An arginine flanked by lysines stands out from one helix of the target, a ribosome hibernation promoting factor from the FCB group of bacteria. The binder is a nanobody, numbered sequentially along its chain rather than by an antibody scheme. Every structure and outcome here comes from prediction, not from measured binding.

Target sequence, possibly one domain of the protein: MNINITSRHFRADEALKSYAETKISRLGKFFDGVVNCDVIFSPDHSKSNGSHKLVEIKLAVYNKILTAQETTDDYFKGIDKAVDKLEMQLKKFKEKLHHE

Starting nanobody: DVQLVESGGGSVQAGGSLRLSCAASGKNFEILYMGWFRQAPGKEREGVAAGIPDDGSTYYADSVKGRFTVSLDNAENTVYLQMNSLKPEDTALYYCAARAALYTSSGRRKFLTYWGQGTQVTVSS

Computed backbone of the complex, before any changes:
């Protein structure tokens, strides 16, 4: 699985990138059809609540794109939540294909 | 506060093995992630392998898959890197990094990333 990480308006540190890679690598172990993953970290432009941190993750599985996004106060927490959503989507997708 | 101490570096010939360890020590903390990074002269630091205690997730860079194994001892807050079939291109300064939750005297949590000082690995041809 190829993992591409993009951060907007800031430079993500190596530990944040490695954390994302670690969590996403687990998704590839659930389903060997995962080909590519794009991760986007960006500030939320909400005016009234201070800065918010958006995590968006897109998985290419065969010819389909599964997506999840989470805005939280911590990019690490956003990764956890987005990956949990994608894991649920992958389990449902895998079950329909393979009747497991 | 949390301190990370790497050990196990050294010199070995190509095809050899080394085992690195990194122990986190301090008061009132919990490890959320531990990872290995390396930096060769004139290159940017790169991630090598990592583990997450909570769910057992692991990650390996493509260049080390099948040769390196990361493992965690959660009770000792220690991460290991078993490096087998070493190549000259594995020569680098190896760093441990950890993300930890720290608890204040009031019970509040603070999240910080810590880095070790590094341990040298040299693989001769």
């Amino acid at each position: 699985m190829n993992i591409n990480i993009t951060s907007r308006h800031f430079r993500a540190d190596e530990a944040l990138k490695s954390y994302a890679e670690t969590k996403i690598s687990r998704l590839g172990k659930f389903f060997d059809g995962v080909v590519n993953c794009d991760v986007i970290f960006s500030p939320d432009h909400s005016k009234s609540n201070g800065s918010h941190k958006l995590v968006e993750i897109k998985l290419a599985v065969y010819n389909k794109i599964l997506t999840a996004q989470e805005t939280t106060d911590d990019y690490f927490k956003g990764i956890d939540k987005a990956v949990d959503k994608l894991e649920m989507q992958l389990k449902k997708f895998k079950e329909k294909l393979h009747h497991e | 506060d949390v301190q990370l101490v790497e050990s196990g570096g050294g010199s070995v010939q190509a095809g050899g093995s080394l085992r690195l360890s990194c122990a986190a020590s301090g008061k009132n903390f919990e490890i959320l992630y531990m990872g290995w990074f390396r930096q060769a002269p004139g290159k940017e630091r790169e991630g090598v392998a990592a583990g997450i205690p909570d769910d057992g997730s692991t990650y390996y860079a493509d260049s080390v898959k099948g040769r390196f194994t990361v493992s965690l001892d959660n009770a000792e807050n220690t991460v290991y890197l078993q490096m087998n079939s070493l190549k000259p291109e594995d020569t680098a300064l190896y760093y441990c990094a950890a993300r930890a939750a720290l608890y204040t005297s009031s019970g509040r949590r603070k999240f910080l990333t810590y880095w070790g000082q590094g341990t040298q690995v040299t693989v001769s041809s």

That arginine is target R26, which shares salt bridges to binder D55 with target K23. Binder I52, S57 and Y59, also in CDR2, cover target T22 and its neighbours, while Y33 in CDR1 meets target S18 and Y19. In CDR3, R99 reaches target D74 and F76, and the framework covers target E14. Each candidate is compared with the template, the best design so far, which is initially this nanobody.

## Candidate 1: positions 57 and 59

With S57R and Y59F, the nanobody is far less likely to bind, by the model. In the template, both CDR2 residues touch target T22, and Y59 also lies against target E21. The candidate has no reliable pose. Arginine may be repelled by the basic end of the helix, but the loss of the tyrosine hydroxyl could also matter.

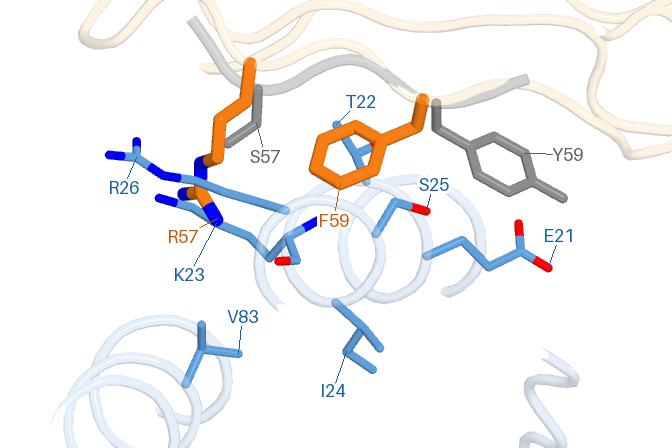
S57R and Y59F are laid onto the earlier pose near target E21, T22 and R26, with old side chains gray, new ones orange and target residues blue. These views use one predicted model apiece and draw its polar contacts as dashes; the text follows the consensus of the predictions, so the two can differ.

## Candidate 2: positions 52 and 108

I52L and R108G make binding more likely in the model. Binder I52 touches target Y19, T22 and K23, whereas leucine, branching farther from the backbone, trades Y19 for R26. Binder D54 gains a salt bridge to target R26 as D55 loses its bridge to K23. Binder Y59 adds a hydrogen bond to target E21, and F37 reaches target A15.

Position 108 in CDR3 makes no lasting contact either way. A better leucine fit is plausible, though neither substitution is tested alone. Both enter the template.

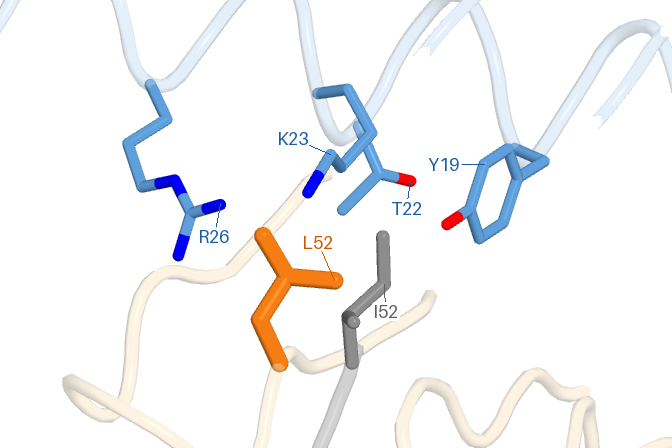
I52L is shown with target Y19, T22, K23 and R26.

## Candidate 3: positions 57 and 113

S57Q and T113I leave the predicted chance of binding about the same. Binder S57 now rests against target R26, and glutamine extends that contact to S25. In CDR3, isoleucine settles against target F76, which threonine only grazes. Binder R99 also gains polar bonds to target Y19 and D80, but L52 loses target R26 and Y59 loses its hydrogen bond to E21. Gains and losses may cancel, and the template stays.

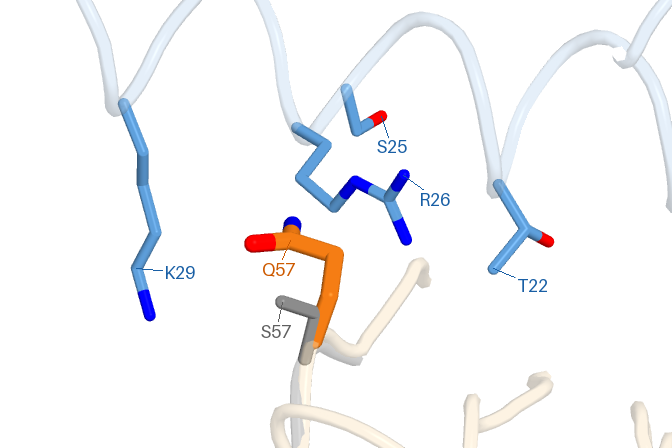
S57Q is shown with target T22, S25, R26 and K29.

## Candidate 4: position 33

Y33F alone makes the nanobody less likely to bind, according to the model. Phenylalanine still covers target S18 and Y19 but cannot make the hydrogen bond to S18, and binder R99 loses touch with target Y19. Since only a hydroxyl is removed, that group appears to be useful. The template keeps Y33.

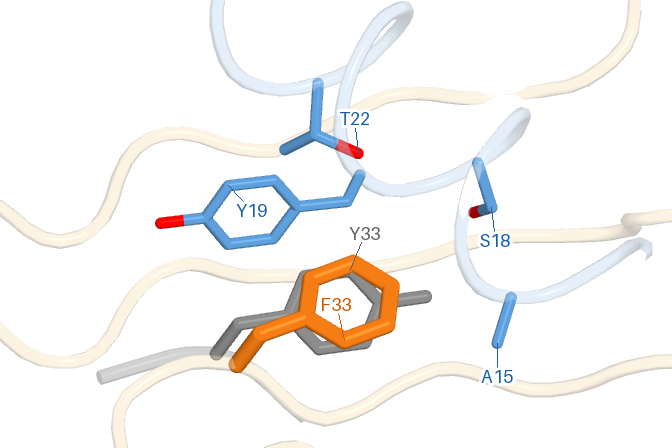
Y33F is shown with target A15, S18, Y19 and T22.

## Candidate 5: positions 33 and 52

The model finds binding far less likely with Y33T and L52Y, and it settles on no dependable pose. Threonine has a hydroxyl, but probably lacks the reach of Y33 toward target S18 and Y19. Tyrosine may meanwhile crowd the space that L52 fills against target T22, K23 and R26. Either could be responsible.

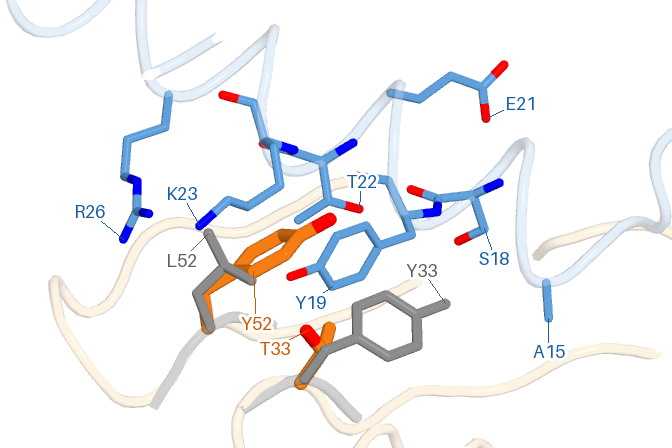
Y33T and L52Y are laid onto the earlier pose near target S18, Y19, T22, K23 and R26.

## Candidate 6: positions 99 and 112

R99Y with L112A is more likely to bind, by the model. Tyrosine keeps the arginine's contacts with target Y19 and F76, and replaces the salt bridge to target D74 with a hydrogen bond. A ring with a polar tip may suit this aromatic patch and its acidic edge better than a flexible charged chain. Binder Y59 also gains target S25 while losing its hydrogen bond to E21.

Position 112 in CDR3 has no persistent contact, but an indirect effect remains possible. Both substitutions are carried forward.

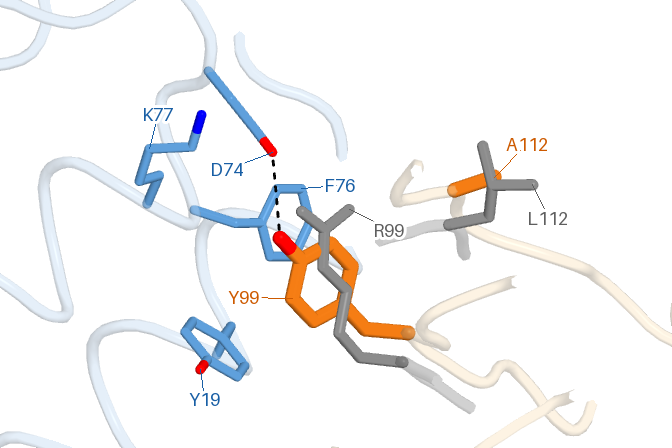
R99Y and L112A are shown with target Y19, D74, F76 and K77.

## Candidate 7: positions 99 and 111

Y99F and F111W leave the nanobody far less likely to bind in the prediction. No trustworthy pose emerges. Phenylalanine removes the hydroxyl that bonds to target D74, while tryptophan enlarges a CDR3 residue that only brushes the same aspartate. Lost bonding and crowding are both possible causes.

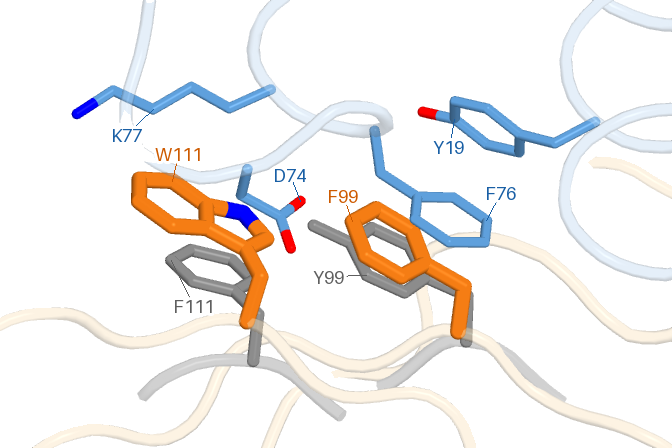
Y99F and F111W are shown with target Y19, D74, F76 and K77.

## Candidate 8: positions 55 and 59

Binding becomes far less likely, by the model, with D55W and Y59G. The first removes a salt bridge to target R26, and the second strips away the ring covering target E21, T22 and S25. The nanobody adopts a different pose, where W55 has no stable contact and G59 merely skims target N2, V35 and N36. Together, the losses seem to unmoor CDR2 from the helix.

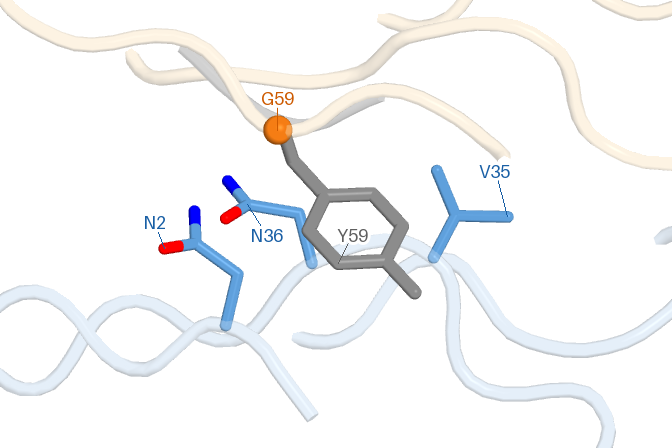
Y59G is shown near target N2, V35 and N36, with the old binder laid onto the new pose.

## Candidate 9: positions 50 and 59

For A50L with Y59A, the model judges binding far less likely and offers no convincing pose. Binder A50 in CDR2 lightly touches target S18 and T22, where leucine may not have room. Alanine at 59 is probably too short to replace the tyrosine's contacts along the helix. The two effects cannot be separated.

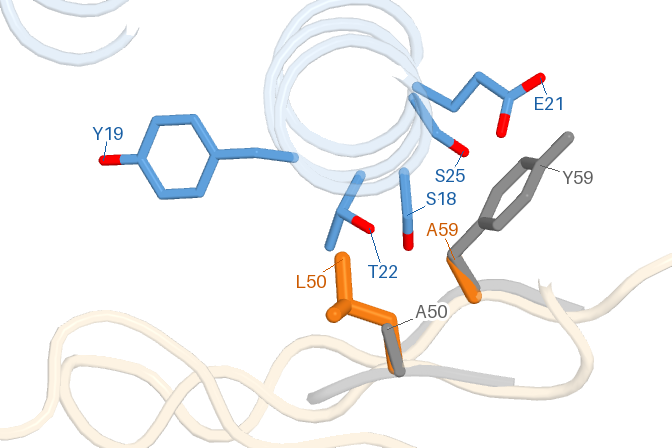
A50L and Y59A are laid onto the earlier pose near target S18, E21, T22 and S25.

## Candidate 10: positions 59 and 99

A candidate carrying Y59W and Y99D is far less likely to bind, as modelled. Its placement is unresolved. Aspartate removes the ring against target Y19 and F76 and would bring a negative charge toward target D74. Tryptophan keeps position 59 aromatic, but its larger shape may fit poorly over target E21, T22 and S25.

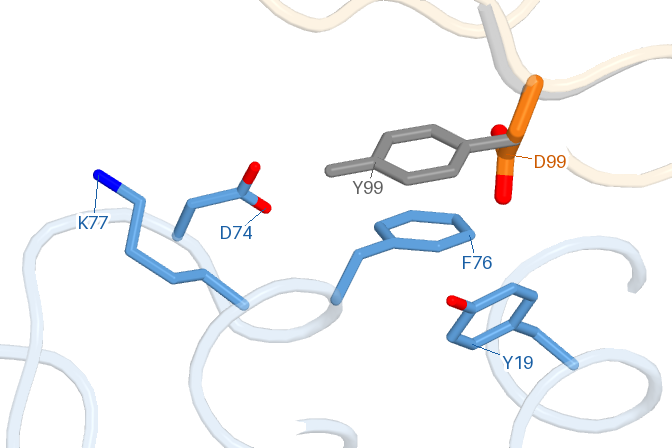
Y99D is laid onto the earlier pose near target Y19, D74, F76 and K77.

## Candidate 11: position 113

T113Y by itself makes predicted binding far less likely. Tyrosine presses against target A15 and F76, both only grazed by threonine. Binder Y59 regains its hydrogen bond to target E21 and loses S25. These contacts do not explain so large a decline, and they show that added contact need not help. T113 stays.

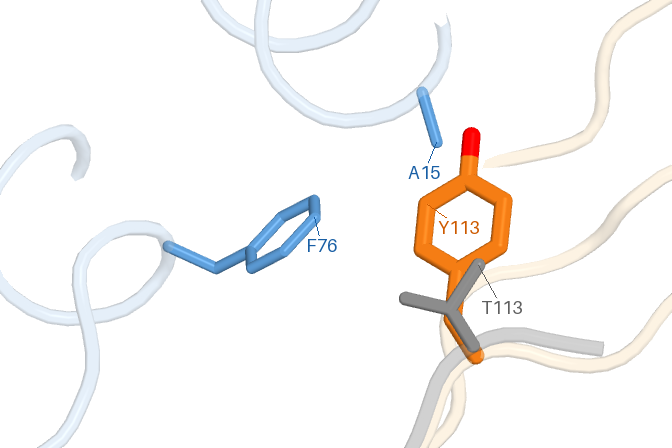
T113Y is shown with target A15 and F76.

## Candidate 12: positions 52 and 57

With L52T and S57R, the model again considers binding far less likely. It cannot place the nanobody with confidence. Threonine offers less nonpolar surface to target T22, K23 and R26 than leucine does. Arginine puts a positive charge where S57 touches target R26, so repulsion is plausible, as in candidate 1.

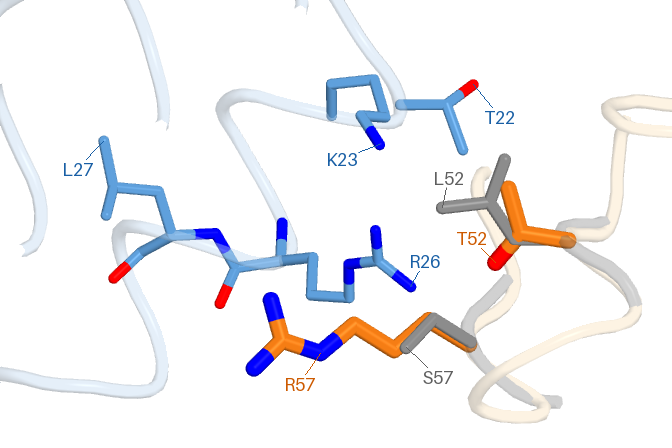
L52T and S57R are laid onto the earlier pose near target T22, K23 and R26.

## Candidate 13: positions 54 and 111

D54Y together with F111H is far less likely to bind, by the model. Y54 exchanges the salt bridge to target R26 for a hydrogen bond to K23. Binder L52 loses target K23 and R26, and D55 no longer rests against R26. H111 remains only marginally in touch with target D74. The loosened CDR2 contacts suggest that D54 matters, although histidine may contribute.

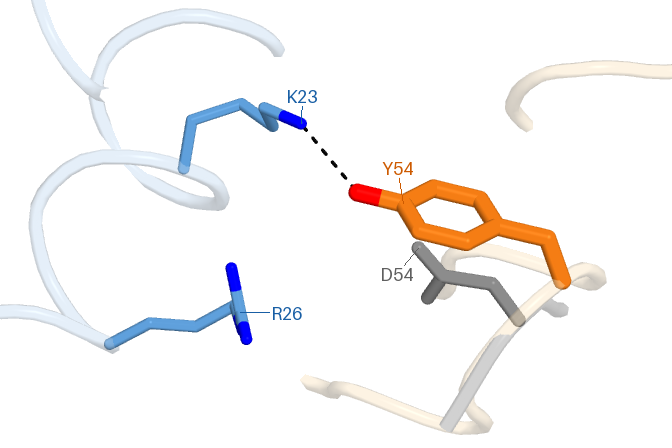
D54Y is shown with target K23 and R26.

## Candidate 14: position 57

The single substitution S57Y makes the nanobody more likely to bind, in the model's estimate. Serine touches only target R26, but tyrosine lies across T22, S25, R26 and K29 and forms hydrogen bonds to the side chain and backbone of S25. An uncharged ring can rest on the hydrocarbon portions of arginine and lysine without repelling them, which probably helps here. Y57 joins the template.

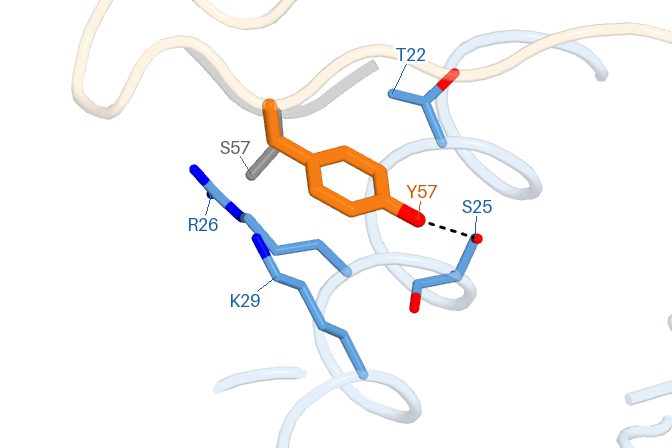
S57Y is shown with target T22, S25, R26 and K29.

## Candidate 15: position 50

A50T is less likely to bind, the model predicts. A simple nonpolar contact with target T22 becomes a hydrogen bond, while binder T113 loses contact with target F76. The branched side chain may shift the nanobody enough to cost more than the bond returns. Alanine is retained.

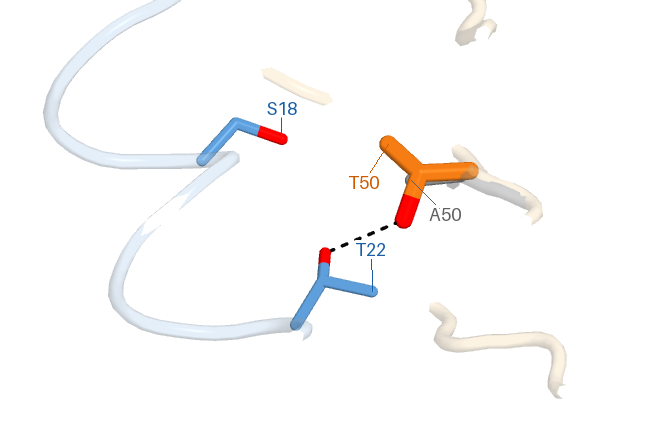
A50T is shown with target S18 and T22.

## Candidate 16: positions 57 and 59

Y57N and Y59R make binding far less likely, by the model. N57 forms hydrogen bonds to target S25, K29 and the backbone of T22, but gives up the ring's broad coverage. R59 makes a salt bridge to target E21 while losing T22 and S25. These polar bonds apparently cannot replace the pair of aromatic surfaces.

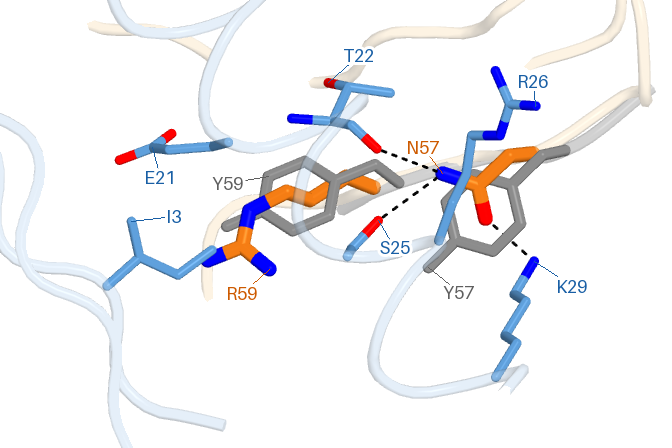
Y57N and Y59R are shown with target E21, T22, S25, R26 and K29.

## Candidate 17: positions 52 and 57

The combination of L52A and Y57R is predicted to be far less likely to bind, and no credible pose is found. Both remove nonpolar surface that covers target T22 and R26, and arginine adds a like charge beside target R26 and K29. Every candidate with R57 lacks a reliable pose, though each carries another substitution too.

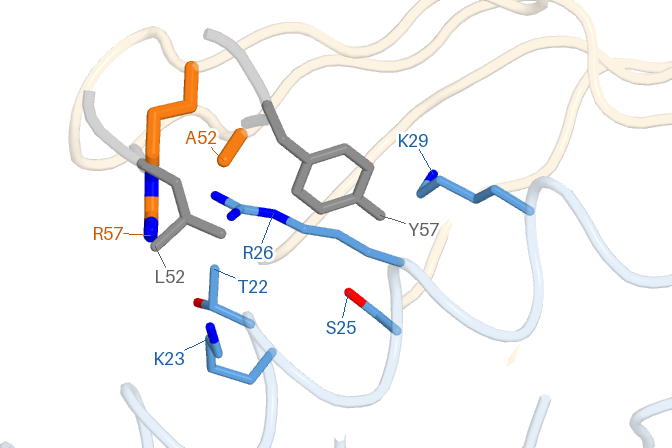
L52A and Y57R are laid onto the earlier design's site, beside target T22, K23, S25, R26 and K29.

## Candidate 18: positions 52 and 54

L52P with D54G is far less likely to bind, going by the model. The pose is again uncertain. Proline replaces the leucine against target T22, K23 and R26, and glycine removes a salt bridge to R26. Both could also reshape CDR2, since proline restricts the backbone and glycine frees it.

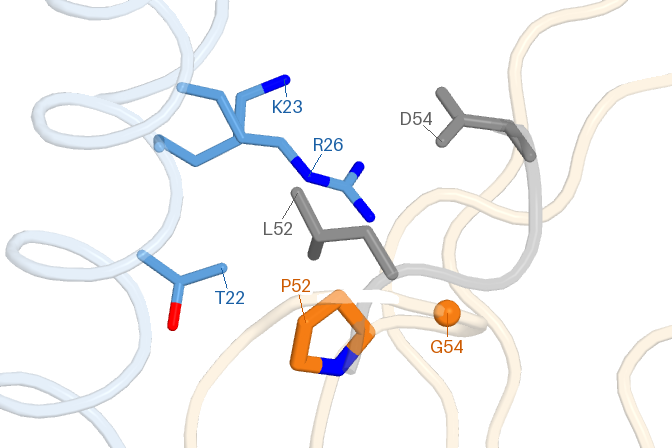
L52P and D54G are shown with target T22, K23 and R26.

## The resulting design

Candidate 14 is the best overall, carrying I52L, S57Y, R99Y, R108G and L112A. By the model, it is far more likely to bind than the starting nanobody, and its interface is predicted with confidence.

Final sequence: DVQLVESGGGSVQAGGSLRLSCAASGKNFEILYMGWFRQAPGKEREGVAAGLPDDGYTYYADSVKGRFTVSLDNAENTVYLQMNSLKPEDTALYYCAAYAALYTSSGGRKFATYWGQGTQVTVSS

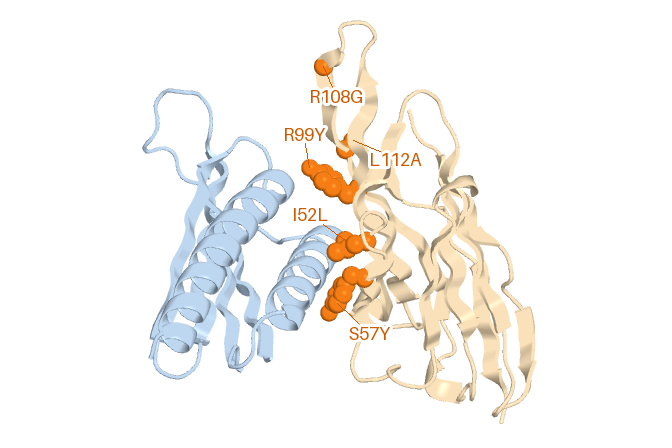
The whole final complex shows the target in pale blue and the binder in pale orange, with side chains that differ from the start as orange spheres.

## What this target wants

The predictions favor covering the target helix from E21 to K29 with uncharged side chains: leucine at binder position 52 and tyrosines at 57 and 59. Beside them, binder D54 and D55 pair with target R26, and a small alanine at 50 sits against target T22.

They also favor tyrosines at binder positions 33 and 99, whose rings cover target Y19 and whose hydroxyls bond to target S18 and D74, respectively. Y99 also meets target F76. The evidence is most direct for Y33, A50 and Y57, each tested by a single substitution. Framework contacts complete the interface but go untested: binder E44 and R45 pair with target R11 and E14, and F37 and W115 meet target A15.

The predictions argue against removing the hydroxyl at binder position 33, enlarging A50 or placing tyrosine at 113. On evidence from paired substitutions only, they also discourage arginine at 57, loss of either CDR2 aspartate, and replacing the template's L52, Y59 or Y99 with the alternatives that lost here.